The target was a bacterial phospholipid-binding protein of the PBP family, with the sequence: MKYPLLLATLLALPLSAQAERFVLESNALSNGKTLSQAQVFNGFGCHGDNQSPQLSWHGAPANTRSFAVTVYDPDAPTGSGWWHWTVFDLPADTQALAAGAGNPGGALPTGAHQGRTDFGTQGFGGACPPVGDKPHRYQFTVWALDVDKLGVDENASGAMVGFFLRAHALASTSITARYGR

The starting binder was an antibody Fv: VH: EVQLVESGGGLVQPGGSLRLSCAASGFTFSDFAMNWVRQAPGKGLEWVGEIKGKSYSYTTHYAESVKGRFTISRDDSKNSLYLQMNSLKTEDTAVYYCARAFVGVPGDEDSDTRKDPWGQGTTVTVSS VL: DIVMTQTPLSLSVTPGQPASISCKSSQSLLDKDGFQDLNWVLQKPGQSPQRLIYEVSNRLSGVPDRFSGSGSGTDFTLKISRVEAEDVGVYYCMQDYTLITFGQGTKLEIK

This is the structural model for those sequences.
Amino acid sequence: MKYPLLLATLLALPLSAQAERFVLESNALSNGKTLSQAQVFNGFGCHGDNQSPQLSWHGAPANTRSFAVTVYDPDAPTGSGWWHWTVFDLPADTQALAAGAGNPGGALPTGAHQGRTDFGTQGFGGACPPVGDKPHRYQFTVWALDVDKLGVDENASGAMVGFFLRAHALASTSITARYGR
Amino acid sequence: EVQLVESGGGLVQPGGSLRLSCAASGFTFSDFAMNWVRQAPGKGLEWVGEIKGKSYSYTTHYAESVKGRFTISRDDSKNSLYLQMNSLKTEDTAVYYCARAFVGVPGDEDSDTRKDPWGQGTTVTVSS
Amino acid sequence: DIVMTQTPLSLSVTPGQPASISCKSSQSLLDKDGFQDLNWVLQKPGQSPQRLIYEVSNRLSGVPDRFSGSGSGTDFTLKISRVEAEDVGVYYCMQDYTLITFGQGTKLEIK
């Protein structure tokens, strides 16, 4: 008669492998760092290149059905911030956006849509905070969603897109950069 | 050259009032938030309050020690910042500076964030 | 209001020797985005104050590299690796996370 079963060592010692964390990375952005001129707007007195940054991500929840990307300035003096970029309906196999994906002629995956920025147009609009302000935060967020399609169109405001993102988000992750002039 | 010049300091009795002015030059005044900071004799710096620029609708914020007694205003057409001080107390005795300081992280070369200009100060003495 | 507490309040340093100033905030300055709005300001004798360090550790342009800032949460430090005669004055930590408050100041003198 053997007793090793009582010590079943089924000890629960094998801590479950932790799920990979949902991580956003960029070769153009670093969390807590200043934006370069590449991501600065061309207009409103700013003279940047207005290029959307390269973004890549990994560790999304396994049941993710689509992705979205947003760029939001909570510090803009509008009562509702400033939405610099919204991209949604990115297919579930999307892992990255190339530099310039949010610019005219940019390479977004088939089926992806861009909402209306607070500049009044679709596509990426770079940073242009008022001169003399404390540097504004620019929150670059990727959203993992439980739907194939978000249910809004290219005329949706940033706030409208944000409402539907929160209704369908499984996870999100961000890089926050600052810019002042 | 960026310059800030305070004026209007003087001797005043407790309970009295005084209005300080700050004349600004060398920058686009309406773009910037402006601050008042004071330094009592032999003491450290104390922030008094701020007034935001045009983009923030000139909103004001005050230190608790002066709230309800002091009012910050500005006239962008005259490049001028003001501090109206009412119900003055002996503890308000200080050198008062106007400042564009606290403009934060340096941006691009179009930003003059490397200079946090302060005035030379104006002295307020509150005593009987 | 966030209270900023400096130690020591006075330092007397032989030229060429290091100096260290501690600053403690009454609450964490770490925001949800990883920023910490902690600054160091110097007031030289007879001069208006000038900012040396922003965001804990970043020197403003023109500030010598012998000045360094560090810290996190509620505990922050300014170090001067080799004190020079021009470094005399009063050093303040200053938070601009919620409104603005200064520490009491640390007077640096050459002995």

The site comprised target loops around P77, P130–K134 and N31–T34, together with strands bearing H136, R137 and T176–R178. Initially, the heavy chain lay mainly against the target's P130–K134 loop, while light-chain D33, D37 and E55 faced a basic patch of target K134, R137 and R178. Residues are numbered sequentially along each chain, not by an antibody scheme. All structures and effects on binding were computational predictions rather than measurements. Each mutant was made from, and compared with, the best design so far, called the current lead.

Heavy-chain P106→G, in CDR-H3, ranked about level with the starting design and was not kept. Proline had only grazed target T34 and G180, and glycine stayed similarly peripheral, also brushing Y179. Elsewhere, heavy-chain Y56 lost its hydrogen bond to the target's D75 backbone without evident cost.

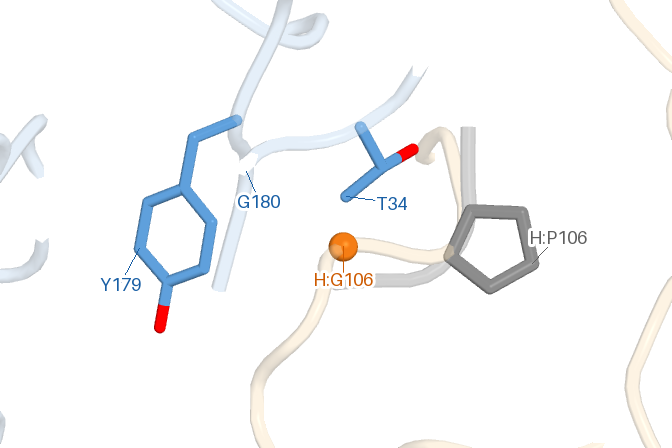
Heavy-chain P106→G, with the old side chain in gray, the new residue in orange and target T34, Y179 and G180 in blue. Throughout, dashed lines are the polar contacts of just the one model drawn; the text counts only contacts that most of the models share.

With light-chain N58→K, in CDR-L2, the modelled interface improved greatly, and this mutant became the current lead. Asparagine had made no lasting contact, whereas lysine hydrogen-bonded to the backbone of target G32, presumably thanks to its longer reach. Light-chain D37 also settled against target K134, while the bond from heavy-chain Y56 to target D75 disappeared.

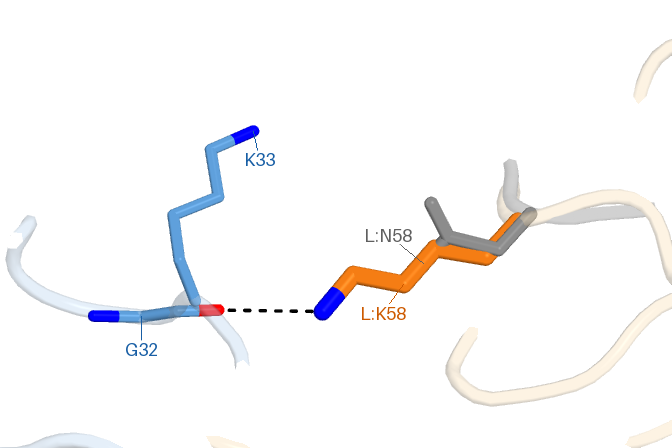
Light-chain N58→K beside target G32 and K33.

Light-chain D37→Y, in CDR-L1, scored far below the current lead and was discarded. Aspartate had rested against target K134 and formed salt bridges with it and R178. The mutant could not be placed reliably, so its contacts were unknown, but a bulky neutral ring probably could not replace a compact acid between these positive charges.

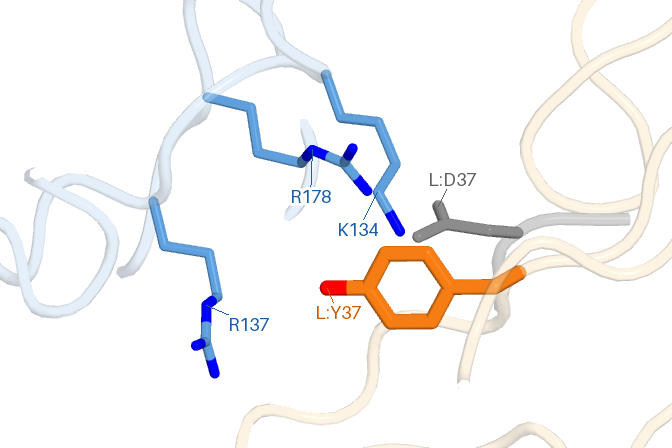
Light-chain D37→Y with target K134, R137 and R178.

Combining heavy-chain S55→L, in CDR-H2, with heavy-chain P106→G left the ranking essentially unchanged, and the current lead stood. Leucine lay against target P130 as serine had. Glycine exchanged proline's contact with target T34 for a main-chain hydrogen bond to G180, and light-chain F35 gained contact with target A177, without net benefit.

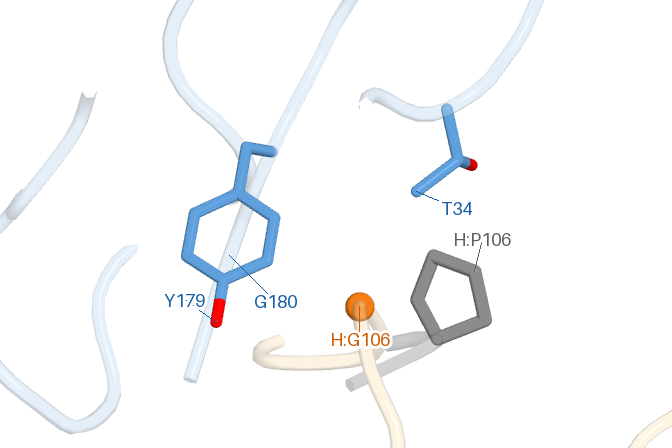
Heavy-chain P106→G in the double mutant, near target T34, Y179 and G180.

The mutant carrying heavy-chain G53→K in CDR-H2 and heavy-chain V105→G in CDR-H3 ranked better, and both changes were carried forward. Where glycine had offered no persistent contact, lysine formed a salt bridge with target D133 and a hydrogen bond to the V131 backbone. Heavy-chain position 105 had no stable partner before or after. Other contacts shifted, with light-chain D33 gaining a main-chain bond to target G32 and heavy-chain S55 leaving target P130. The new charge pair was the likeliest explanation, although neither change was tested alone.

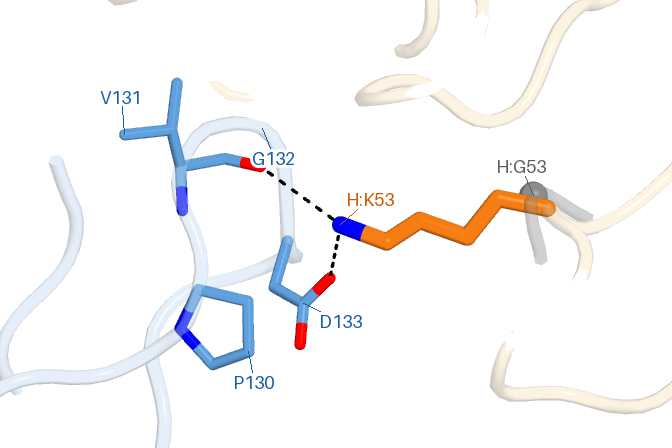
Heavy-chain G53→K with target P130, V131, G132 and D133, the old binder superimposed on the new pose.

When heavy-chain F32→S in CDR-H1 accompanied light-chain G34→L in CDR-L1, the modelled interface deteriorated sharply, and neither was retained. Serine lost the ring's contact with target G132. Leucine leaned on target N31, where glycine had merely skimmed G32, and the main-chain bond between light-chain D33 and target G32 vanished. Either the missing ring or a disturbed light-chain loop could have been responsible.

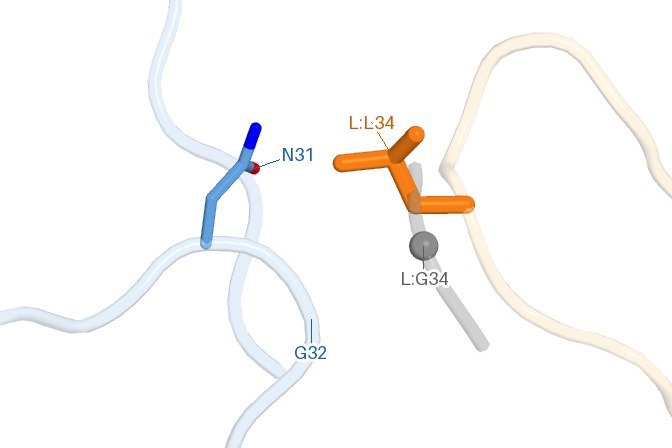
Light-chain G34→L next to target N31 and G32.

Heavy-chain F32→D, made alone, ranked far worse than the current lead. Phenylalanine had covered target G132, which aspartate scarcely reached. Glycine leaves its backbone exposed to a flat ring, and a short acid probably suited that surface poorly, particularly near the negative charge of target D133.

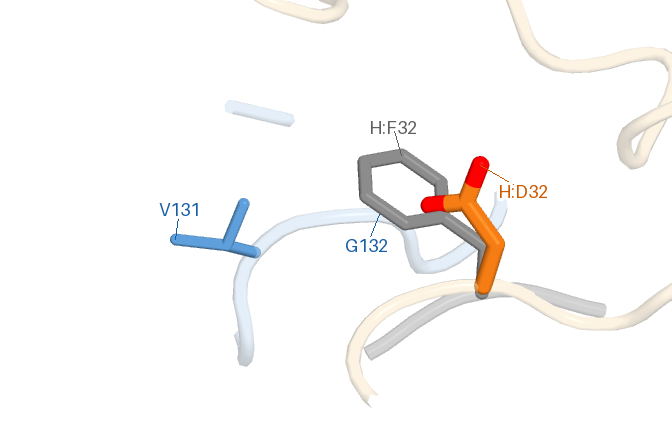
Heavy-chain F32→D beside target V131 and G132.

Heavy-chain D31→K in CDR-H1 and light-chain D96→F in CDR-L3 together scored far below the current lead. The heavy-chain aspartate had lightly touched target V131–D133, and lysine brushed only V131. Phenylalanine preserved the light-chain backbone's hydrogen bond to target K134 and added packing there, while heavy-chain V103 lost contact with target D133. These contacts did not readily explain so large a fall, though removing negative charge near target K134 may have contributed.

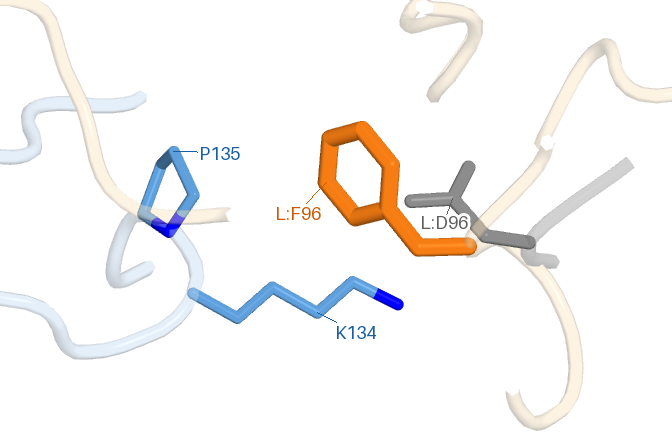
Light-chain D96→F with target K134 and P135.

Heavy-chain V103→E, in CDR-H3, made no appreciable difference to the ranking and was not adopted. Valine had sat against target D133, whereas glutamate lay along K134 without forming a salt bridge. Light-chain D96 lost its backbone hydrogen bond to that lysine, so small gains and losses may have cancelled.

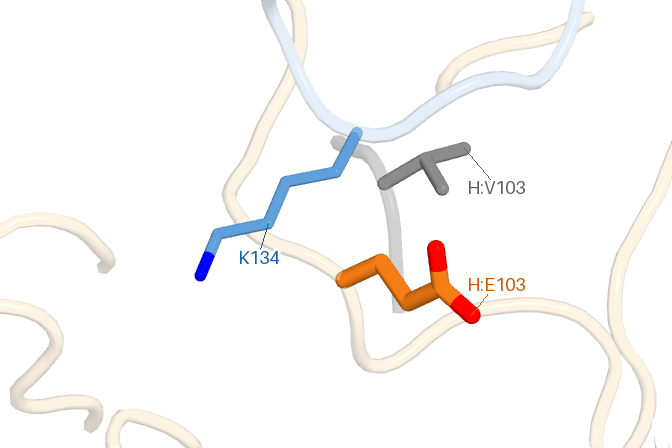
Heavy-chain V103→E and target K134, with the old binder overlaid on the new pose.

Pairing heavy-chain R114→L in CDR-H3 with light-chain F35→Y in CDR-L1 gave a mutant that ranked far worse and was set aside. In the current lead, arginine had touched target G180 and R181 and hydrogen-bonded to the backbones of D133 and R181; leucine held none of these contacts. Tyrosine kept the phenylalanine's seat on target G32 and T176–R178 and added hydrogen bonds to the T176 and R178 backbones. Losing arginine seemed the more likely cause, but a cost of burying the hydroxyl could not be excluded.

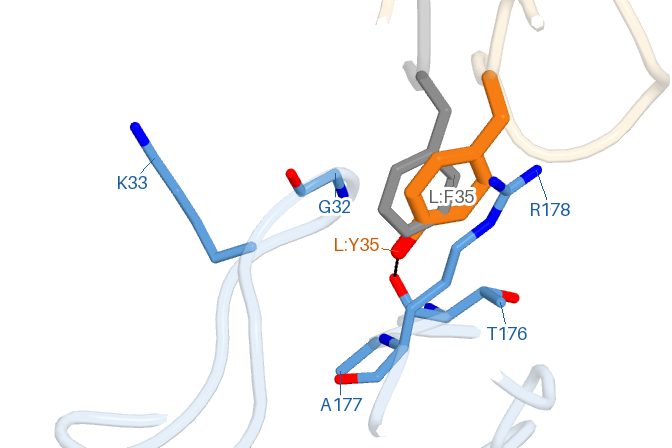
Light-chain F35→Y among target G32, K33, T176, A177 and R178.

After heavy-chain Y56→F, in CDR-H2, the modelled interface deteriorated, so tyrosine stayed. The ring still met target P77 and D133, but the hydrogen bonds to D133 and H136 went with the hydroxyl. New contacts from heavy-chain V103 to target P135 and G180, and from heavy-chain P106 to target Y179, apparently did not make up for this polar anchoring.

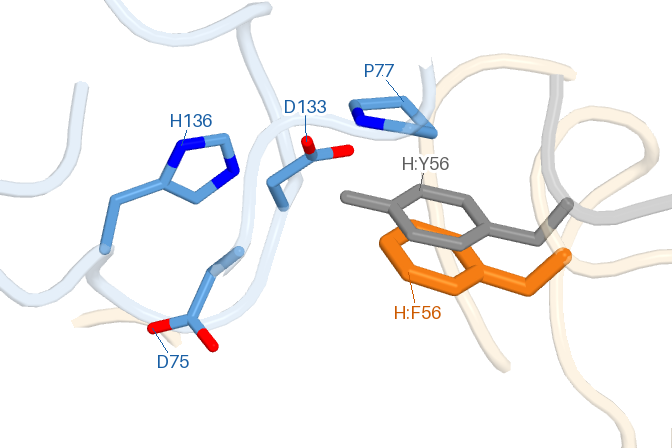
Heavy-chain Y56→F with target D75, P77, D133 and H136.

Heavy-chain V103→N with light-chain D37→W scored far below the current lead. Valine had contacted target D133, and aspartate had paired with target K134 and R178, but no dependable arrangement emerged for the mutant. The resemblance to light-chain D37→Y suggested that replacing the acid with a large aromatic was again at fault, although the asparagine's share was not isolated.

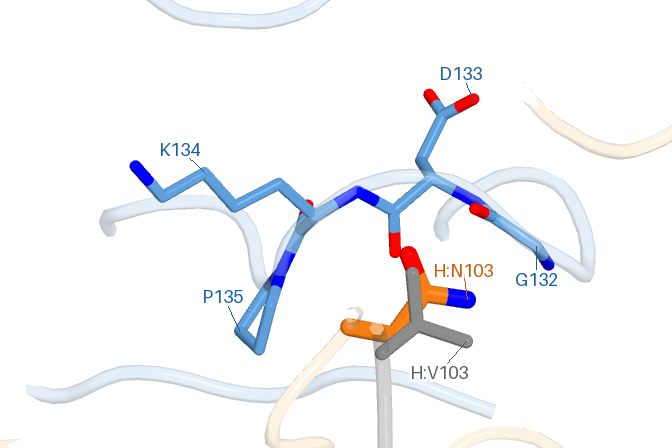
Heavy-chain V103→N alongside target G132, D133, K134 and P135.

Heavy-chain S55→L, this time alone, scored above the current lead and replaced it. Serine had by now been touching only target P77, while leucine spanned both P77 and P130, a plausible fit between an aliphatic side chain and nonpolar proline rings. In the earlier, neutral mutant, leucine had met only target P130. Its benefit therefore seemed to depend on context, either the intervening heavy-chain changes or the retention of heavy-chain P106.

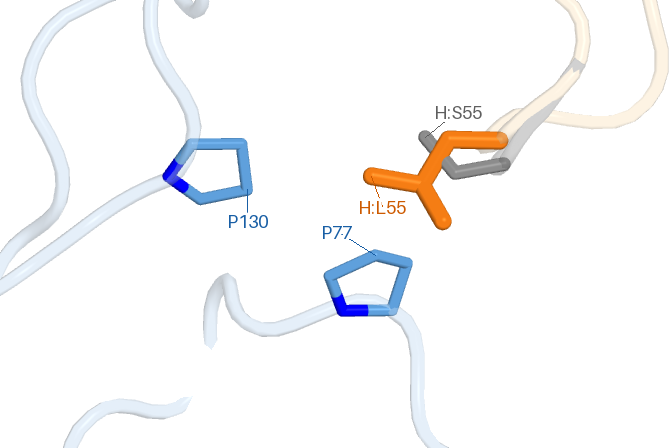
Heavy-chain S55→L with target P77 and P130.

The combination of heavy-chain F32→L and V103→G ranked worse and was dropped. Leucine contacted target V131 instead of G132, and glycine kept only glancing contact where valine had lain against target D133 and K134. Heavy-chain G104 gained a main-chain hydrogen bond to target D133, but this seemingly failed to offset poorer packing at one or both changed positions.

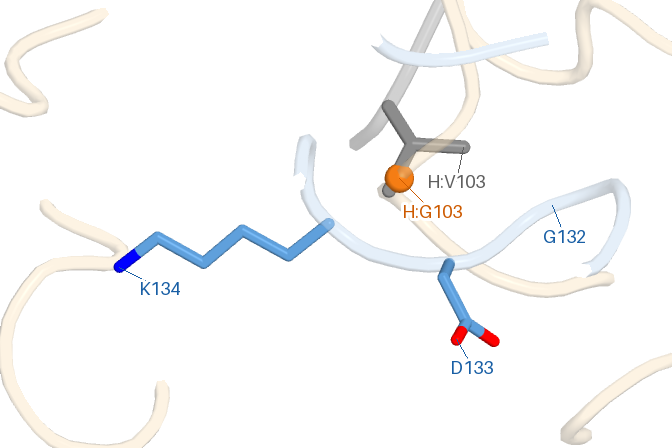
Heavy-chain V103→G near target G132, D133 and K134.

Light-chain F35→S caused the modelled interface to deteriorate severely, leaving the current lead in place. Serine hydrogen-bonded to target R178 but gave up the ring's broad contact with G32 and T176–R178. Nearby, light-chain D33 lost its salt bridge to target R137 and its hydrogen bond to T176, suggesting that the ring also positioned CDR-L1. Relief of the like-charge approach between light-chain K32 and target R137 did not compensate.

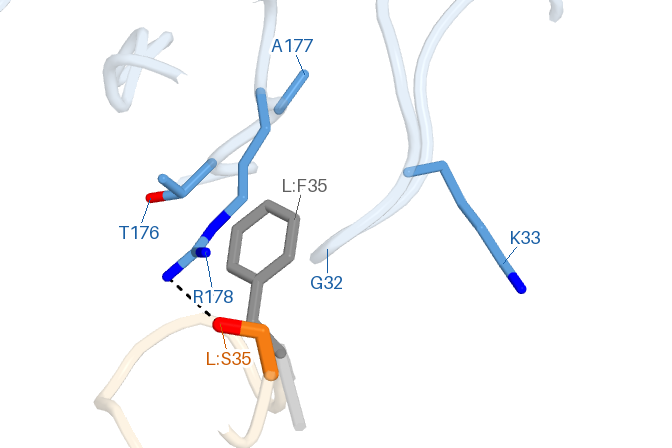
Light-chain F35→S with target G32, K33, T176, A177 and R178.

Heavy-chain Y56→I ranked far worse and was not kept. Isoleucine hardly reached target D133, losing both the tyrosine's packing against P77 and D133 and its hydrogen bonds to D133 and H136. Heavy-chain V103 also shifted from target D133 toward P135 and G180. The fall was larger than that seen with phenylalanine on the preceding lead, implying that the ring mattered as well as the hydroxyl.

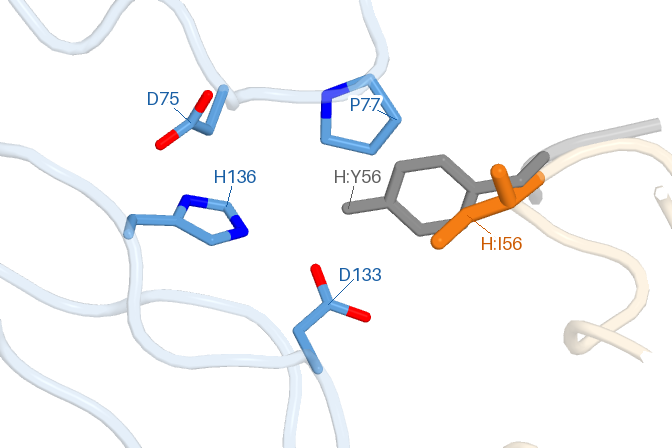
Heavy-chain Y56→I beside target D75, P77, D133 and H136.

The best design overall carried light-chain N58→K and heavy-chain G53→K, S55→L and V105→G. It ranked far better than the start, with a confidently predicted interface, and its sequence was: VH: EVQLVESGGGLVQPGGSLRLSCAASGFTFSDFAMNWVRQAPGKGLEWVGEIKKKLYSYTTHYAESVKGRFTISRDDSKNSLYLQMNSLKTEDTAVYYCARAFVGGPGDEDSDTRKDPWGQGTTVTVSS VL: DIVMTQTPLSLSVTPGQPASISCKSSQSLLDKDGFQDLNWVLQKPGQSPQRLIYEVSKRLSGVPDRFSGSGSGTDFTLKISRVEAEDVGVYYCMQDYTLITFGQGTKLEIK

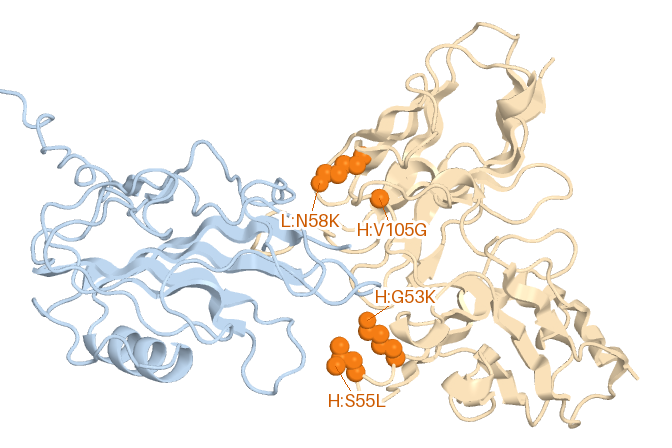
The whole final complex, with the target in pale blue, the binder in pale orange and side chains that differ from the start as orange spheres.

Taken together, the predictions favored a light chain that met the target's basic patch with acids: light-chain D37 for target K134 and R178, supported by the unvaried light-chain D33 and E55 at target R137 and R178, respectively. They also favored an aromatic ring at light-chain 35, lying across target G32 and T176–R178. Lysine was strongly preferred to asparagine at light-chain 58, although its bond to target G32 was not among the final design's steady contacts, leaving the reason uncertain.

On the heavy chain, the preferred arrangement surrounded target D133, with tyrosine at 56 supplying both a ring and hydrogen bonds, and lysine at 53, introduced alongside glycine at 105, supplying the opposite charge. Heavy-chain F32 covered target G132, and heavy-chain L55 bridged target P77 and P130. Heavy-chain 103 tolerated glutamate and 106 tolerated glycine. The changes to avoid, by these predictions, were bulky aromatics in place of light-chain D37, removal of the heavy-chain Y56 hydroxyl, and loss of the rings at heavy-chain 32 and 56 or light-chain 35. An added hydrogen bond did not rescue the mutants that gave up such a ring.